User: The target is a bacterial luciferase domain-containing protein, or possibly one domain of it: MKEKLLDELMQIPGLEEKHWPGRDDGFSSLLYRGKEFAHFHDDFELDLKLTKTLIAREGLSHPENSRVHPNRSKNSQWIELPIVENSDVERIVQLVKMAIQKL

The starting binder is a nanobody: QVQLVESGGGLVQAGGSLRLSCGASGTIDTIYSMGWYRQASGKQRELVASISRRDREDYADSVKGRFTISRDNAKNTVYLQMNSLKPEDTAVYYCKARVTEENTTKRYWGQGTQVTVSS

Folding the sequences together gives this model.
């Protein structure tokens, strides 16, 4: 699913993926016009910076069983989004478009 | 710069098998993923299978259980074993790699190999 998501996201002009060659954990960042707004910790989730208002409006919640952010505040501007199904890909693409508008 | 070269395409009868290979060459830092895409005439290119640097395999629903992706890390080569082929699998198959180039991730495509499945 991550490859399919990246294929869709890379169609957005100004969006880049940056890797850290010293990391072996699958971490990478997404940047829009040089500004980081999201990252992958592995192949299974995208961590996305939105606003608290957008998180609430879109009905998003932080996963209770999160491995990578088990103690994230419900007031965080960051939301962990799972990448399991094709519908996750479509939803995340729309959320990314909202996120880059706030940059 | 990276070059991807596909091989193993051809004409096969329905129910048959083919094995595609894709070798990556050139100035290669880190390959984060390799995968196979296909494009049938008049259709959009679609992901068939991918394998990540951490060995996560993903498959399109239409090929699950029939196709198997694998890689040889020492040779920067990815394979697609295609079994129980159907006429609907007829397409040009493209190899793709996601690699690092100067801290930025770059995407490279092969030129494609034709797979034709006759009934």
């Amino acid at each position: 699913m991550k490859e399919k998501l990246l294929d869709e996201l890379m169609q957005i002009p100004g969006l880049e993926e940056k890797h850290w060659p010293g990391r072996d954990d699958g971490f990478s960042s997404l940047l829009y016009r040089g500004k980081e707004f999201a990252h992958f910790h592995d192949d299974f989730e995208l961590d996305l910076k939105l606003t608290k208002t957008l998180i609430a409006r879109e009905g998003l919640s932080h996963p209770e069983n999160s491995r990578v952010h088990p103690n994230r505040s419900k007031n965080s501007q960051w939301i962990e989004l799972p990448i399991v199904e094709n519908s996750d890909v479509e939803r995340i693409v729309q959320l990314v478009k909202m996120a880059i508008q706030k940059l | 710069q990276v070059q991807l070269v596909e091989s193993g395409g051809g004409l096969v009868q329905a129910g048959g098998s083919l094995r595609l290979s894709c070798g990556a060459s050139g100035t290669i830092d880190t390959i984060y993923s390799m995968g196979w895409y296909r494009q049938a005439s008049g259709k959009q290119r679609e992901l068939v299978a991918s394998i990540s640097r951490r060995d996560r395999e993903d498959y399109a629903d239409s090929v699950k259980g029939r196709f198997t992706i694998s890689r040889d890390n020492a040779k920067n080569t990815v394979y697609l074993q295609m079994n129980s082929l159907k006429p609907e699998d007829t397409a040009v198959y493209y190899c793709k790699a996601r690699v690092t180039e100067e801290n930025t991730t770059k995407r490279y495509w092969g030129q494609g190999t034709q797979v034709t499945v006759s009934s």

How does it sit on the target?

Model: Every structure and binding effect here is a computed estimate, plausible but unmeasured. Numbering is sequential along each chain, with no antibody scheme.

The binder's S33, Y37, K96 and R98 make polar contacts with E3 or D7 on the target's first helix. In CDR3, R98 and R107 form salt bridges with target E17, while T105 pairs with that residue's backbone. CDR2 reaches the target's loops at M1, D24, D25, D43 and F44.

User: Call the best design so far the parent. What does mutating the binder's N to R at position 103 do?

Model: It is predicted to be neutral, so the parent stays. N103 only grazes the target, whereas arginine hydrogen-bonds to the backbone of target H19 and lies against W20 and P21. The closer fit brings no evident gain.

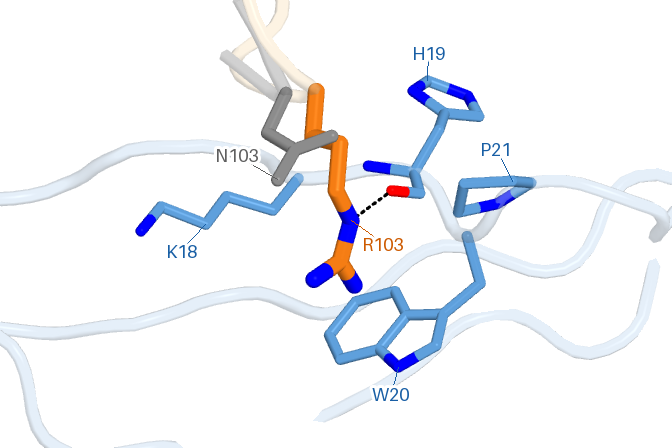
N to R at position 103, with the old side chain gray, the new one orange, and target K18, H19, W20 and P21 blue. Dashes in these pictures mark polar contacts in a single prediction; a bond that most other predictions lack is treated as absent in the text.

User: And S to R at position 52?

Model: Computed binding goes down, and the mutation is dropped. This CDR2 serine hydrogen-bonds to target D43. Arginine might seem to suit an acid, but the mutant cannot be placed reliably, perhaps for lack of room.

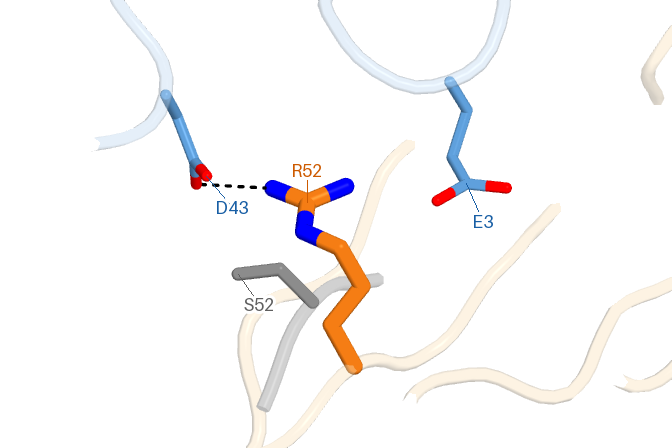
S to R at position 52, beside target E3 and D43.

User: What about Y to T at position 32 with R to Y at position 107?

Model: This mutant is a poorer predicted binder and is set aside. Position 32 still touches target H19, and 107 still touches target M10, but the salt bridge from 107 to target E17 goes, as does that from binder K96 to target E3. Lost charge pairing may be the cost, though neither mutation is isolated.

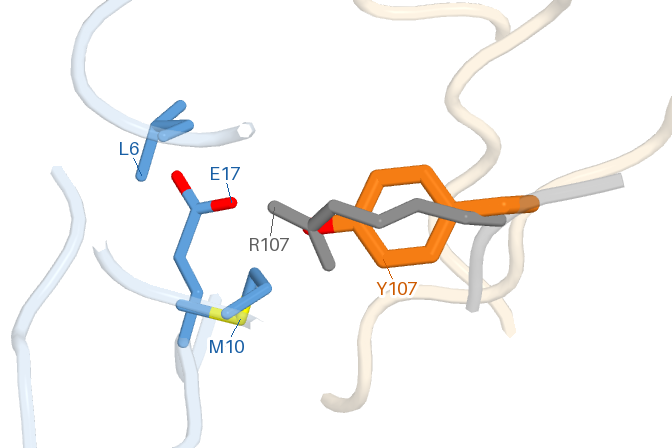
R to Y at position 107, with target L6, M10 and E17.

User: R to I at position 54 with R to H at position 98?

Model: The pair is predicted to be deleterious, so both arginines stay. In the parent, R54 hydrogen-bonds to the backbone of target D24, and R98 bridges target E3 and E17. The mutant's pose is uncertain, but removing positive charge from so acidic a surface is a plausible cause.

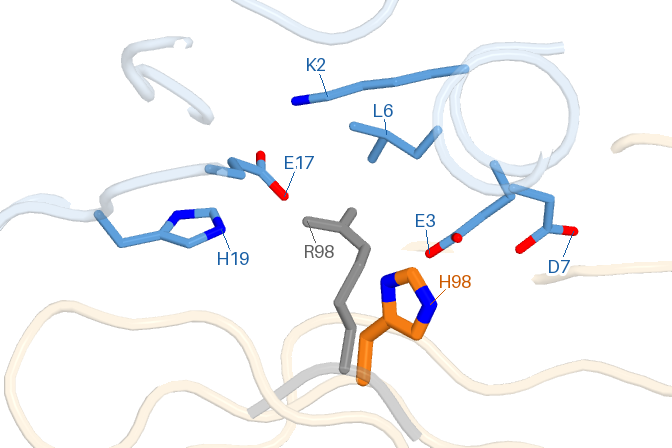
R to H at position 98, among target K2, E3, L6, D7, E17 and H19.

User: D to L at position 58 with T to Y at position 105?

Model: Computed binding goes down sharply, and the parent stands. D58 hydrogen-bonds to the backbone of target M1, and T105 to target E17 and H19. Leucine's side chain cannot hydrogen-bond, and tyrosine may crowd the target strand, but no dependable pose emerges to support either explanation.

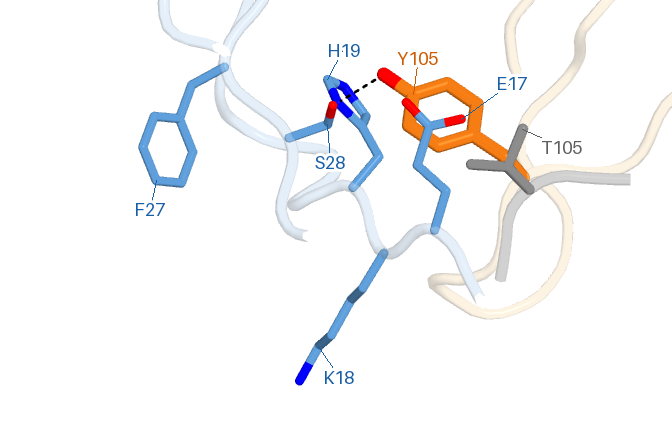
T to Y at position 105, near target E17, K18, H19, F27 and S28.

User: What about D to E at position 58?

Model: This is a better predicted binder and becomes the parent. Aspartate reaches only the backbone of target M1, while glutamate also hydrogen-bonds to those of E3 and K4 and rests against M1 and E3. Its extra carbon probably lets the carboxylate cap the start of the helix, where backbone NH groups lack partners. The gain comes despite binder S52 losing its bond to target D43.

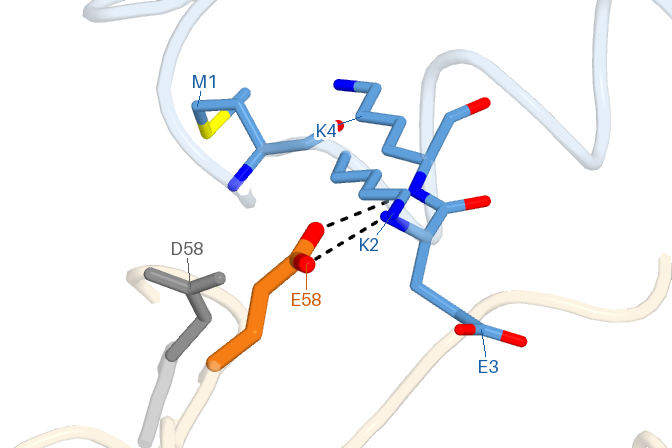
D to E at position 58, with target M1, K2, E3 and K4.

User: S to N at position 50 with R to I at position 107?

Model: Together they are predicted to be deleterious and are not kept. Asparagine touches target E3 as serine does, but isoleucine gives up arginine's contacts with target M10 and E17. Binder R98 also trades target E17 for D7, and binder S33 loses its bond to E3. A looser hold on E17 may contribute.

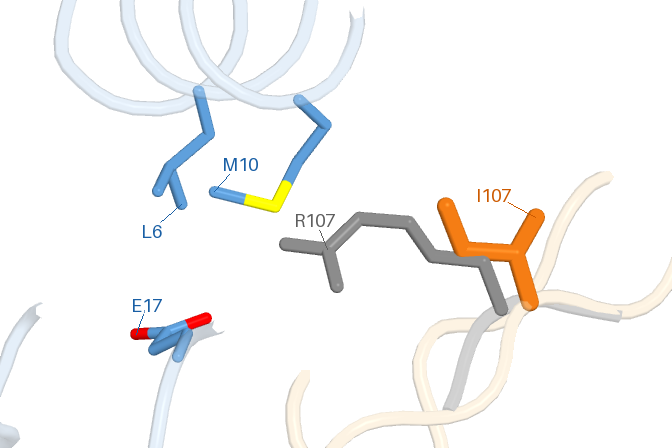
R to I at position 107, with target L6, M10 and E17.

User: R to K at position 54 with N to Y at position 103?

Model: Computed binding holds level, so the parent is unchanged. Lysine stays against target D25 but loses the bond to D24's backbone. Tyrosine keeps the contacts N103 makes in this parent and adds target W20. The effects may be small, or may cancel.

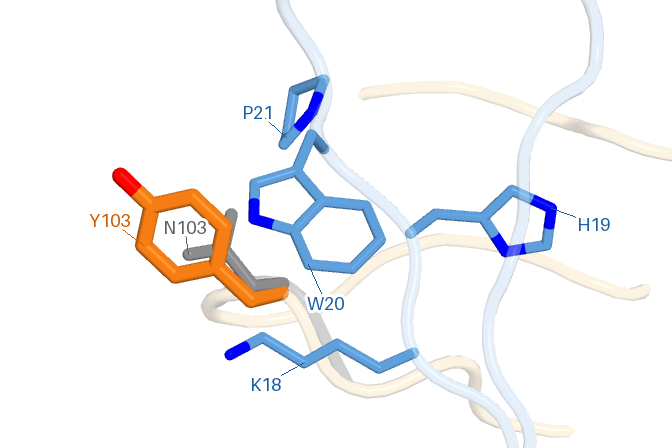
N to Y at position 103, alongside target K18, H19, W20 and P21.

User: T to S at position 105?

Model: It is predicted to be neutral, and the parent keeps threonine. Serine preserves the backbone pairing with target E17 and hydrogen-bonds to its side chain, but lets go of H19. Binder R107 also loses its salt bridge to E17. Threonine's methyl group appears dispensable.

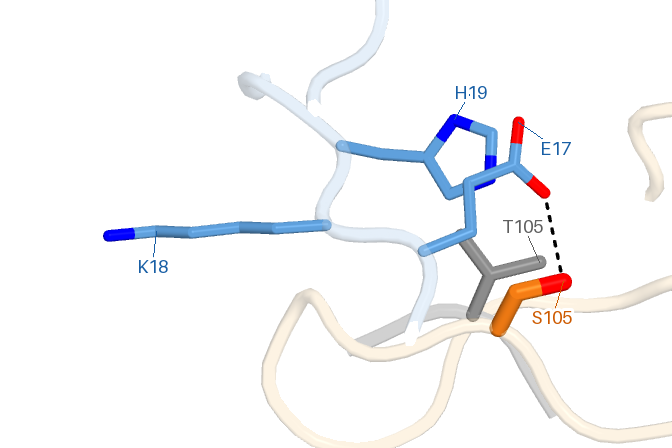
T to S at position 105, beside target E17, K18 and H19.

User: S to L at position 52 with R to L at position 98?

Model: The mutant is a far poorer predicted binder, with no trustworthy pose, and is discarded. S52 now only brushes target D43, whereas R98 pairs with target E3 and E17, which leucine cannot do. That loss is a likely cause, though bulk at 52 could also hurt.

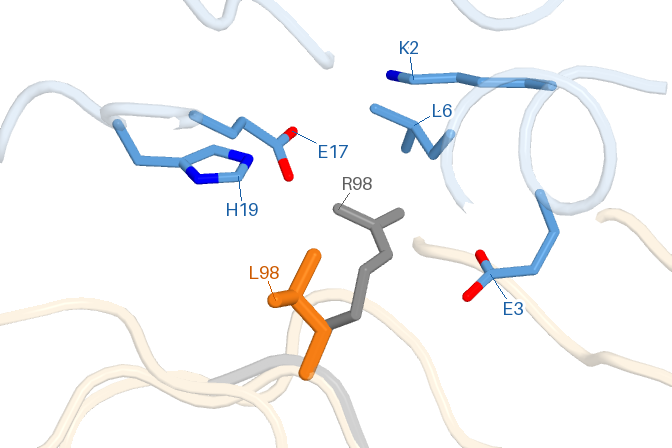
R to L at position 98, laid onto the parent's pose, with target K2, E3, L6, E17 and H19.

User: T to L at position 104 with T to S at position 105?

Model: Computed binding goes up, and both mutations enter the parent. T104 hardly reaches the target, but leucine settles against target E16 and K18, probably along the hydrocarbon stems of their side chains. S105 hydrogen-bonds to target E17 and H19, and binder T100 now meets H19, although R107 again loses its salt bridge. Since serine alone is neutral, leucine appears to make the difference, at least in its company.

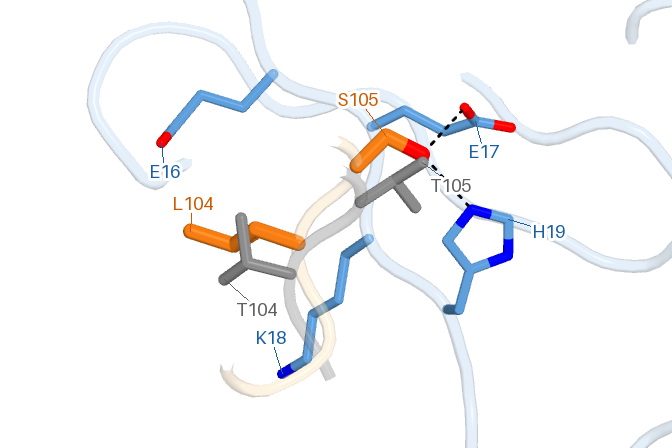
T to L at position 104 and T to S at position 105, along target E16, E17, K18 and H19.

User: S to D at position 33?

Model: It is predicted to be strongly deleterious, so serine stays. This CDR1 residue hydrogen-bonds to target E3. The mutant has no reliable placement, but aspartate would presumably set one negative charge against another.

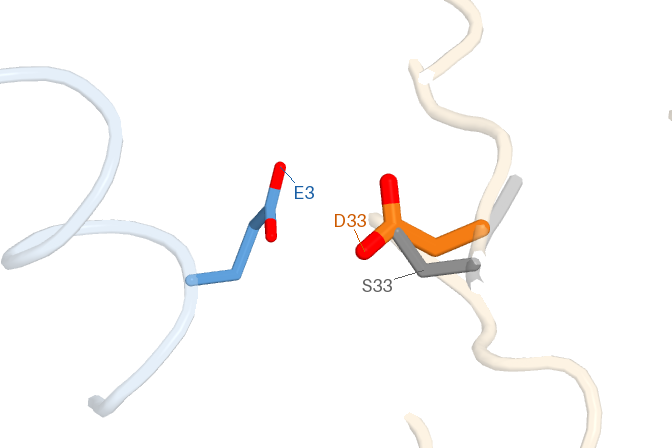
S to D at position 33, next to target E3.

User: And S to A at position 33?

Model: Computed binding is about the same, and the parent stands. Alanine gives up the hydrogen bond and scarcely meets target E3. That suggests aspartate's penalty comes from its charge or size, since the bond itself seems expendable.

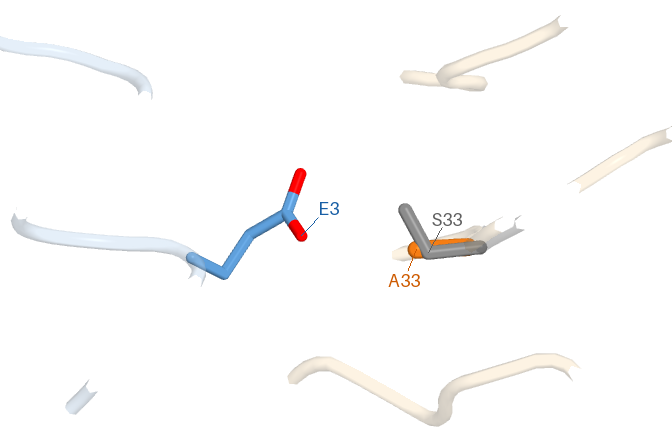
S to A at position 33, next to target E3.

User: S to T at position 50?

Model: This is a comparable predicted binder and is not carried forward. Either residue lies against target E3, and binder L47 now touches E3 as well. There seems to be room for a methyl group, but little reward.

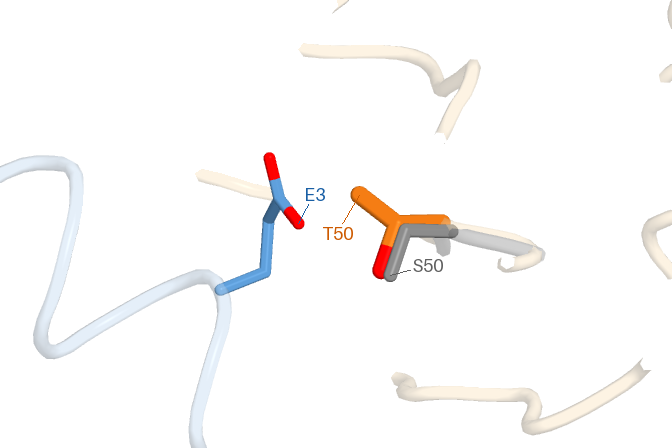
S to T at position 50, beside target E3.

User: R to I at position 56 with R to Y at position 107?

Model: The pair is predicted to be beneficial and gives the new parent. Isoleucine keeps the contacts with target D43 and F44, and tyrosine the one with target M10; both plausibly suit the nonpolar F44 and M10. Binder R54 gains a salt bridge to target D43, while R53 loses its own to D24. Unlike the earlier tyrosine mutant, this one has no bridge from 107 to target E17 to forfeit, which may matter. Neither mutation can be credited alone.

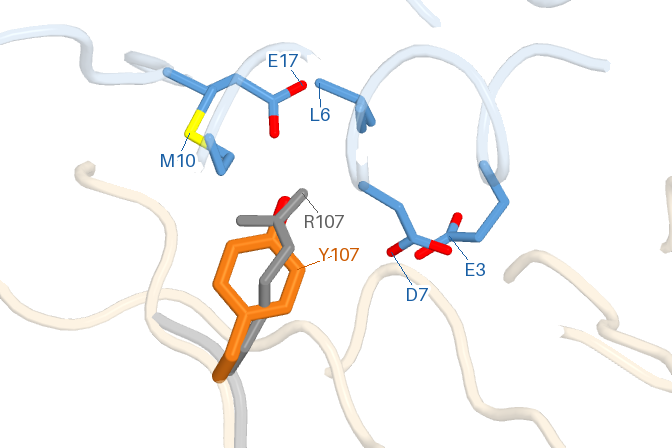
R to Y at position 107, among target E3, L6, D7, M10 and E17.

User: T to L at position 100 with L to K at position 104?

Model: Computed binding hardly moves, so neither is kept. Leucine at 100 touches target H19 as threonine does. Lysine at 104 loses target K18 but stays against E16 and forms a salt bridge with it, possibly an even trade.

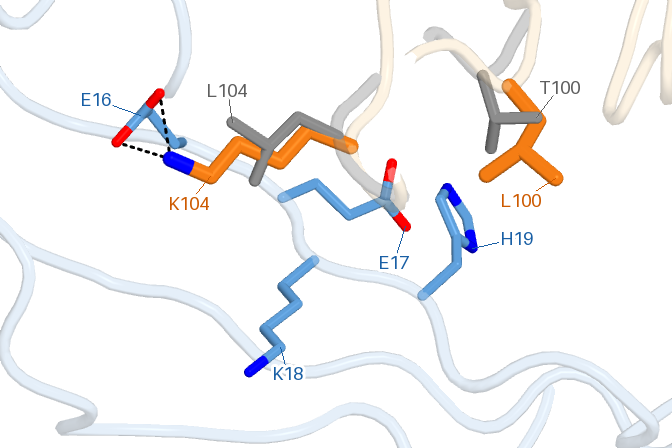
T to L at position 100 and L to K at position 104, with target E16, E17, K18 and H19.

User: S to R at position 105 with Y to I at position 107?

Model: This is a much poorer predicted binder, and the parent remains. Arginine keeps the backbone pairing with target E17 and adds a salt bridge, but isoleucine loses target M10. Binder Y32 shifts from target H19 to K2 and D43, while binder L47 and I56 lose target K4 and F44, respectively. The whole interface seems disturbed, and either mutation could be responsible.

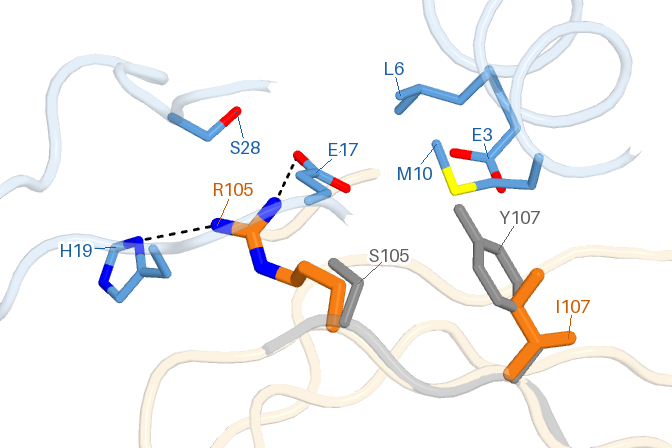
S to R at position 105 and Y to I at position 107, near target E3, L6, M10, E17, H19 and S28.

User: T to A at position 100?

Model: The mutation is predicted to be neutral, and threonine stays. Alanine retains only a glancing contact with target H19, so that contact apparently contributes little.

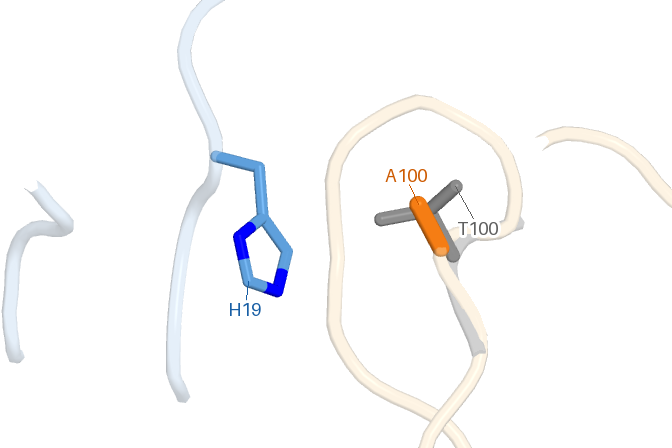
T to A at position 100, beside target H19.

User: Which design is best overall?

Model: The current parent, a far better predicted binder than the start, with a confidently modelled interface. It carries R to I at position 56, D to E at position 58, T to L at position 104, T to S at position 105 and R to Y at position 107.

Its sequence is: QVQLVESGGGLVQAGGSLRLSCGASGTIDTIYSMGWYRQASGKQRELVASISRRDIEEYADSVKGRFTISRDNAKNTVYLQMNSLKPEDTAVYYCKARVTEENLSKYYWGQGTQVTVSS

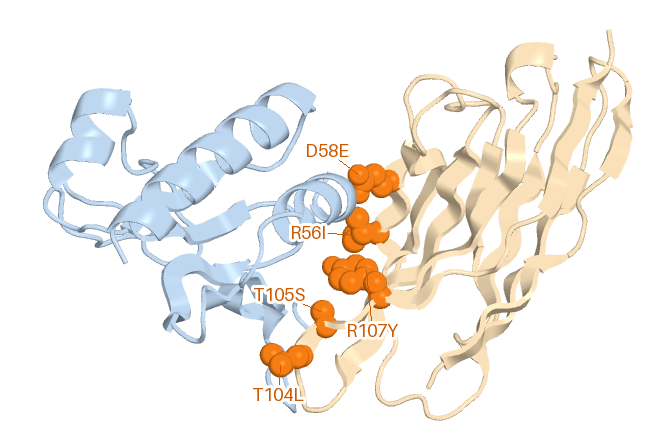
The final complex, with the target pale blue, the binder pale orange and side chains that differ from the start as orange spheres.

User: So what does this target want from a binder?

Model: The predictions favor glutamate at binder position 58, long enough to reach the backbone at the start of the target's first helix, and positive charge at 96 and 98, facing target E3, D7 and E17. Along the target strand, they favor backbone pairing by CDR3, with a small hydroxyl residue at 105 and a longer side chain, such as leucine, at 104. Isoleucine at 56 and tyrosine at 107 are favored together, covering target F44 and M10. Binder positions 50, 100 and 103 tolerate some change without clear gain.

They argue against an acid at 33 and probably against bulk at 52. Replacing R98, putting a large residue at 105 and putting isoleucine at 107 also accompany poorer predicted binding, although each appears only alongside another mutation.